# Minibinder replacements against Phytoplasma acyl carrier protein

The target is acyl carrier protein from Phytoplasma.

Target sequence: MIFNKIRDIIIMHKSSIRKEKITLETRLKEDLGLDSFDAVELVIQLENTFKIKINDEAMQQFKTIRDIVDYIQ

Starting binder: SLREEIEKLLSKIRNLIVEARDFGDAEAFNKLNALLAAVEEGKRKGMDAAQALKFMRQYATPILEYKGRKKAYLDANFGNQ

All structures and binding outcomes here are computed predictions rather than measurements.

## L9Q

Binder L9 in helix 1 becomes a polar glutamine. The starting design has no reliably modelled position on the target, so its contacts are unknown. The mutant scores below the start and is also unplaced, leaving the loss unexplained.

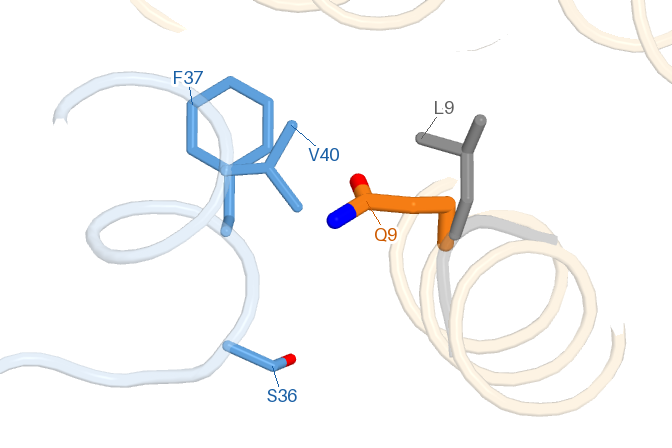
L9Q near target S36, F37 and V40 (blue), with the old side chain (gray) laid onto the pose of the new one (orange). These views use one predicted model apiece and draw its polar contacts as dashes; some don't hold up in repeat predictions, and the text doesn't count them.

## K12Q/L53V

These replacements remove a charge from binder helix 1 and shorten a leucine in helix 3. The calculation disfavors the pair. No dependable binding mode emerges, and the start remains the running best.

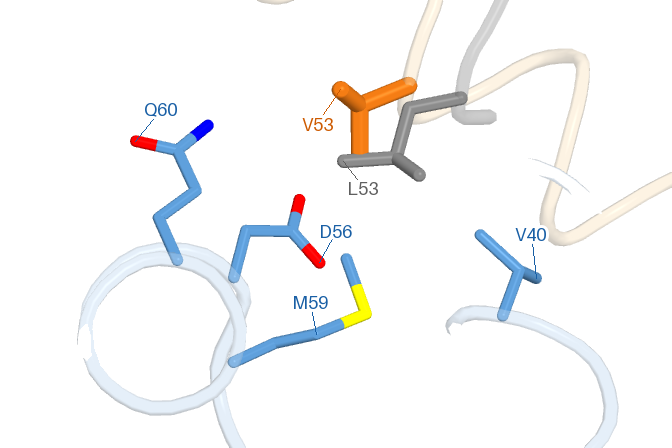
L53V with target V40, D56, M59 and Q60.

## L9H/L53T

Two binder leucines, in helices 1 and 3, become more polar. The result is a predicted loss. Less hydrophobic surface could be responsible, but the complex is too uncertain to tell.

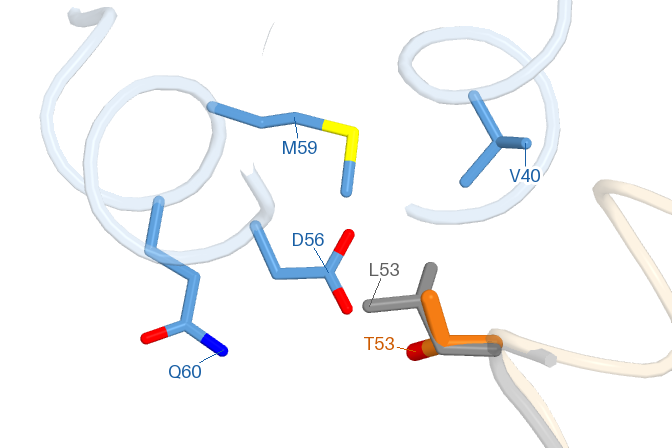
L53T with target V40, D56, M59 and Q60.

## K8N/L9Y/A60T

Binder helix 1 loses a charge and acquires an aromatic ring, while A60 in helix 3 grows to threonine. This mutant scores below the start, with no trustworthy contacts to explain why.

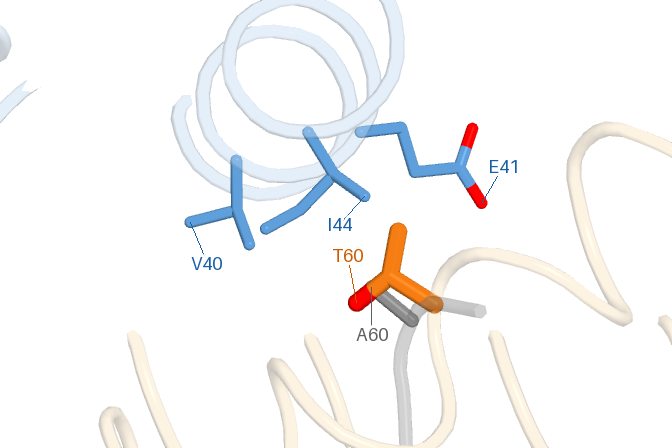
A60T beside target V40, E41 and I44.

## K12R/M56K

Binder K12 in helix 1 becomes arginine, and M56 in helix 3 becomes a positively charged lysine. The pair is predicted to improve binding and becomes the running best.

The binder now has a defined position. Both new side chains rest against target F37, while R12 forms a salt bridge with target D35 and K56 hydrogen-bonds to target S36. Long cationic residues plausibly suit this patch, their stems covering the ring and their tips reaching its polar neighbours. Neither replacement can be credited alone.

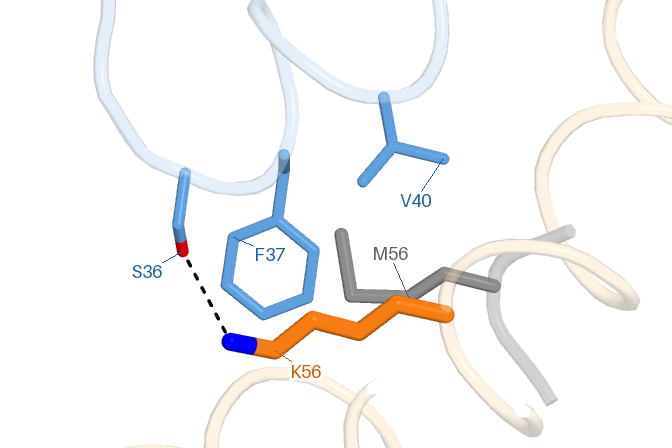
M56K beside target S36, F37 and V40.

## R57E

This replacement reverses a charge in binder helix 3. R57 touches target V40, forms salt bridges with target E47 and D56, and hydrogen-bonds to the backbone of target I54. It also lies near the like charge of target K53.

The mutant is disfavored by the calculation and loses its defined placement. Glutamate is probably repelled by the two acids, and it cannot donate the backbone hydrogen bond.

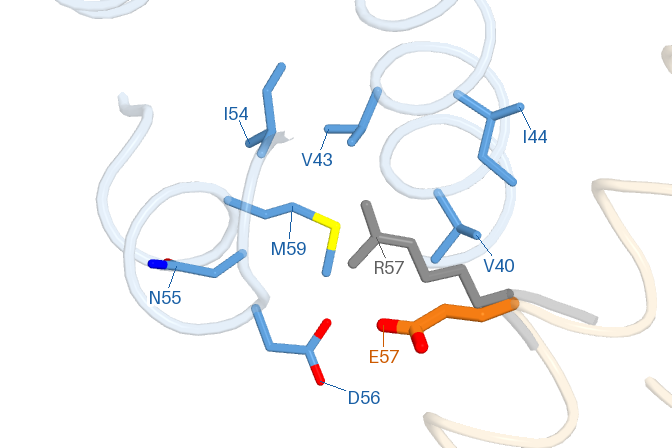
R57E among target V40, I44, I54 and D56.

## K56I/R57Y

Two charged residues in binder helix 3 become neutral. K56 contacts target S36 and F37, while R57 reaches target V40, E47, I54 and D56. The predicted loss is large, and the binder no longer settles reliably on the target. Removing two positive charges from opposite an acidic surface is a likely cause.

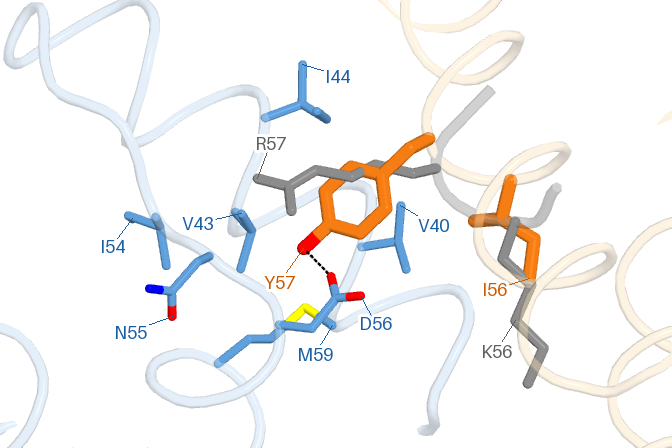
R57Y and K56I with target V40, I44, I54 and D56.

## K8G/A60E/I63L

Binder K8 in helix 1 touches target F37. In helix 3, A60 sits against target V40 and E41, and I63 also meets that glutamate. The mutant scores far below the running best.

Its placement is uncertain. E60 may repel target E41, and glycine may destabilize helix 1, but the effects cannot be separated.

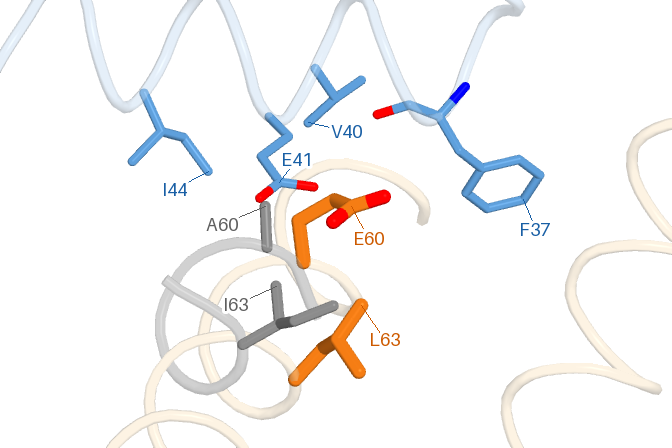
A60E and I63L with target F37, V40, E41 and I44.

## L53Y/A60T

Both replacements add bulk to binder helix 3, where L53 touches target D56 and M59, and A60 touches target V40 and E41. The mutant scores about level with the running best and is not kept.

Y53 adds contacts with target V40 and N55 and a hydrogen bond to the target I54 backbone, while T60 trades target V40 for I44. However, binder R57 loses its bonds to target I54 and D56, and binder L64 leaves target I44. Gains and losses seem to cancel.

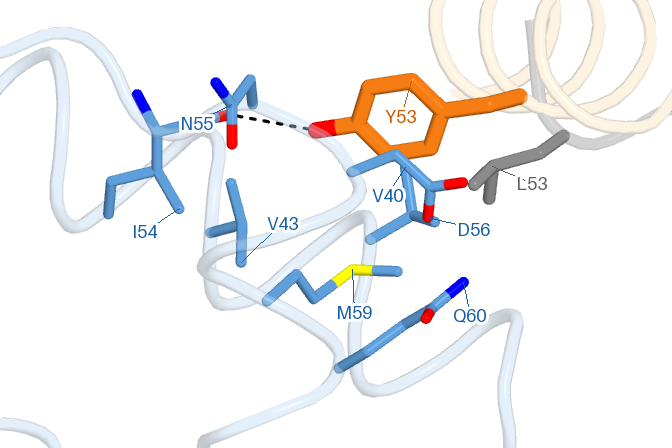
L53Y among target V40, I54, N55, D56 and M59.

## I63K

Binder I63 in helix 3, a hydrophobic residue lying against target E41, becomes lysine. The predicted gain is large, and this is the new running best.

K63 keeps the contact and adds a salt bridge to target E41, taking over from binder K67. Binder K54 also gains a salt bridge with target D56, and binder L53 reaches target Q60. Matching the acid with a nearby positive charge probably helps seat the whole helix.

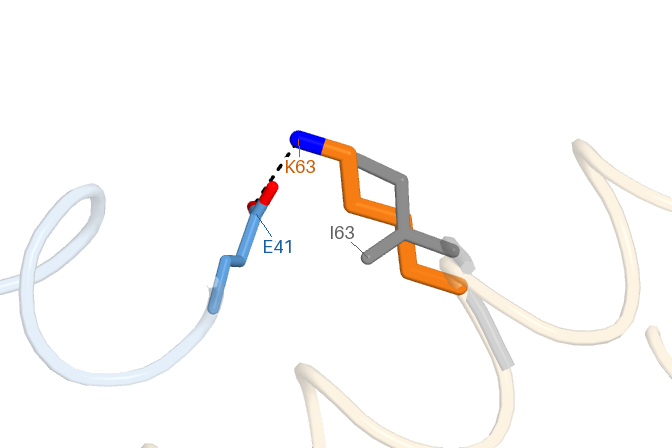
I63K beside target E41.

## R57K

This replacement keeps the charge of binder R57, which engages target V40, E47, D56 and the I54 backbone. Predicted binding is about unchanged, and arginine stays.

K57 retains only the contact with target V40 and the salt bridge to target D56. Binder L53 and K54 also lose their newly gained contacts. Positive charge may therefore matter more here than arginine's full network.

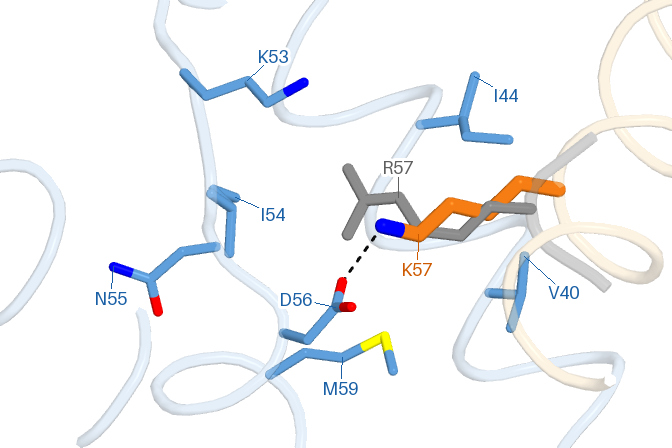
R57K among target V40, K53, I54 and D56.

## L9Q/R12K/P62V

In the running best, binder L9 and R12 both touch target F37, while P62 in helix 3 has no lasting target contact. The calculation favors the mutant, and all three replacements are carried forward.

Q9 and K12 still meet target F37, V62 makes no regular contact, and binder L53 leaves target Q60, so contacts do not explain the gain. Removing proline may stabilize the helix, but this is not isolated. L9Q alone is disfavored in the starting design.

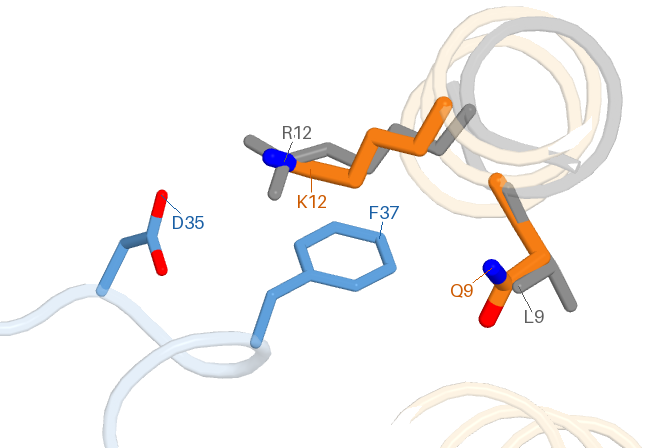
R12K and L9Q near target D35 and F37.

## K12W

Binder K12, resting against target F37, becomes tryptophan. The replacement is predicted to impair binding. W12 touches the same ring and gains no partner. The contacts give no clear reason, though losing a positive charge near an acidic patch may contribute.

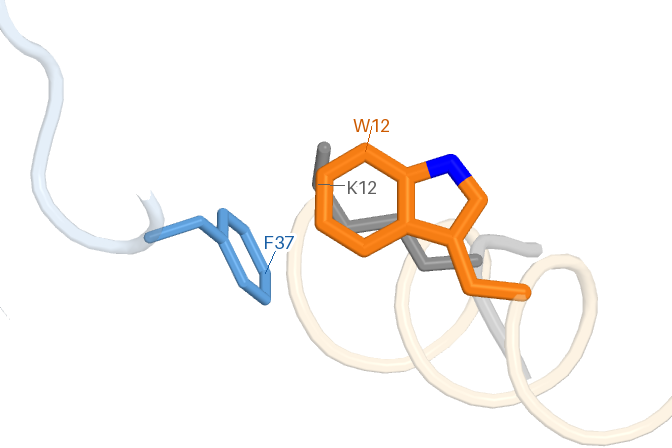
K12W beside target F37.

## L53K/T61S

In binder helix 3, L53 lies against target D56 and M59, and T61 only grazes target I44. The mutant is strongly disfavored by the calculation.

Binder K53 forms a salt bridge with target D56 but leaves target M59, while S61 remains marginal. Binder K54 and R57 both lose their bridges to target D56, and R57 loses its backbone hydrogen bond. The new lysine seems to displace existing partners while sacrificing hydrophobic contact, although T61S may also contribute.

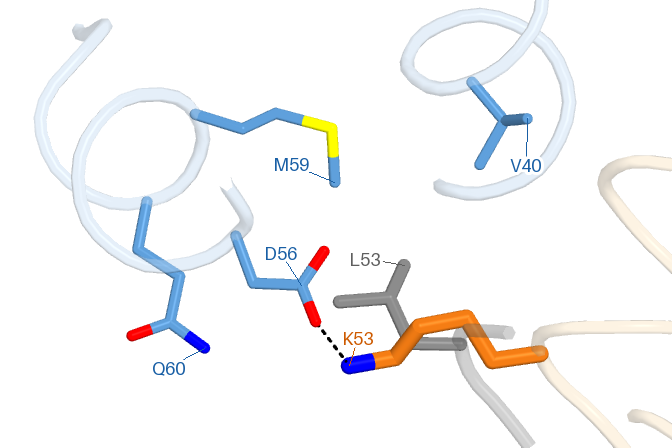
L53K with target V40, D56, M59 and Q60.

## Q9L/K56I/A60V

All three replacements increase hydrophobicity. Binder Q9 touches target F37, K56 bonds to target S36 and lies against target F37 and V40, and A60 meets target E41. The mutant scores below the running best.

L9 and I56 keep the nonpolar contacts, and V60 adds target V40 and I44. Binder K8 gains a salt bridge to target D35, and binder Y59 reaches target F37. These additions may be outweighed by the lost hydrogen bond to target S36 and the lost packing of binder K63 and L64 against target E41 and Q45, respectively.

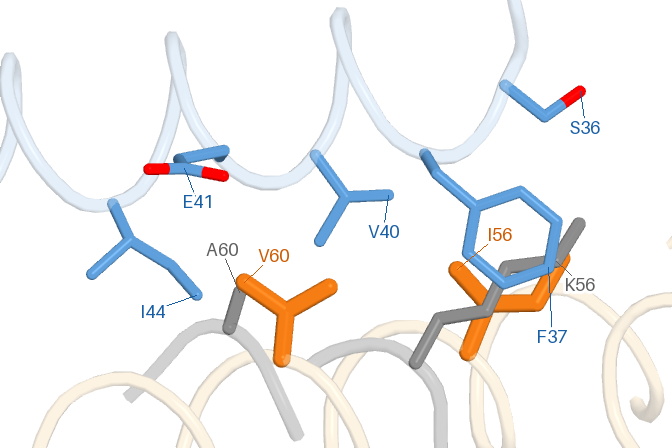
K56I and A60V with target S36, F37, V40, E41 and I44.

## L53H/K56W/L64M

Along binder helix 3, L53 touches target D56 and M59, K56 engages target S36, F37 and V40, and L64 covers target E41, I44 and Q45. Replacing all three brings a large predicted loss.

H53 hydrogen-bonds to target D56 but leaves target M59. W56 bonds to the target F37 backbone instead of S36, and M64 trades target E41 for N48. Binder E5 and A60 gain contacts, but binder K12 and K63 lose packing and K54 loses its salt bridge. The larger rings may shift the binder out of its favored fit.

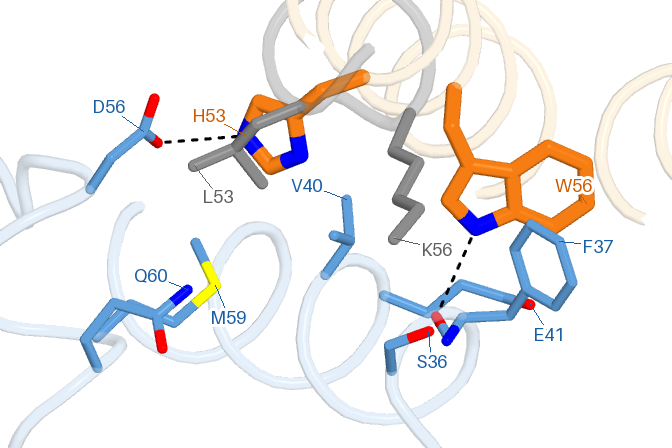
K56W and L53H with target S36, F37, D56 and M59.

## L9Q/M56K/P62V/I63K: the overall best

With these net replacements, the best design scores far above the start and has a confidently modelled interface.

Final binder: SLREEIEKQLSKIRNLIVEARDFGDAEAFNKLNALLAAVEEGKRKGMDAAQALKFKRQYATVKLEYKGRKKAYLDANFGNQ

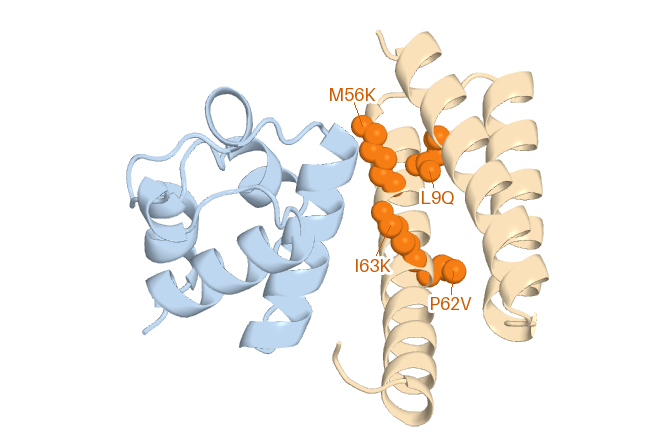
The final complex, with the target pale blue, the binder pale orange and side chains that differ from the start as orange spheres.

The predictions favor a binder that meets the target's acids with positive charges while covering the hydrophobic residues between them. Helix 3 carries most of the interface. The best-isolated preferences are lysine at binder position 63, opposite target E41, and arginine or lysine at 57, near target D56. Binder K54 also pairs with that aspartate, and binder K56 combines a hydrogen bond to target S36 with cover for target F37 and V40.

Around these charges, the favored design keeps leucine at 53 against target M59, a small alanine at 60, and leucine at 64 against target I44. From helix 1, binder K8, Q9 and K12 lay flexible side chains against target F37.

The predictions disfavor an acid at binder position 57 and tryptophan at 12. Combined replacements also argue, less firmly, against an acid at 60, hydrophobic residues at 56, and a lysine or histidine at 53 that competes for target D56. Extra contacts bring no predicted benefit in several mutants that also disrupt existing ones.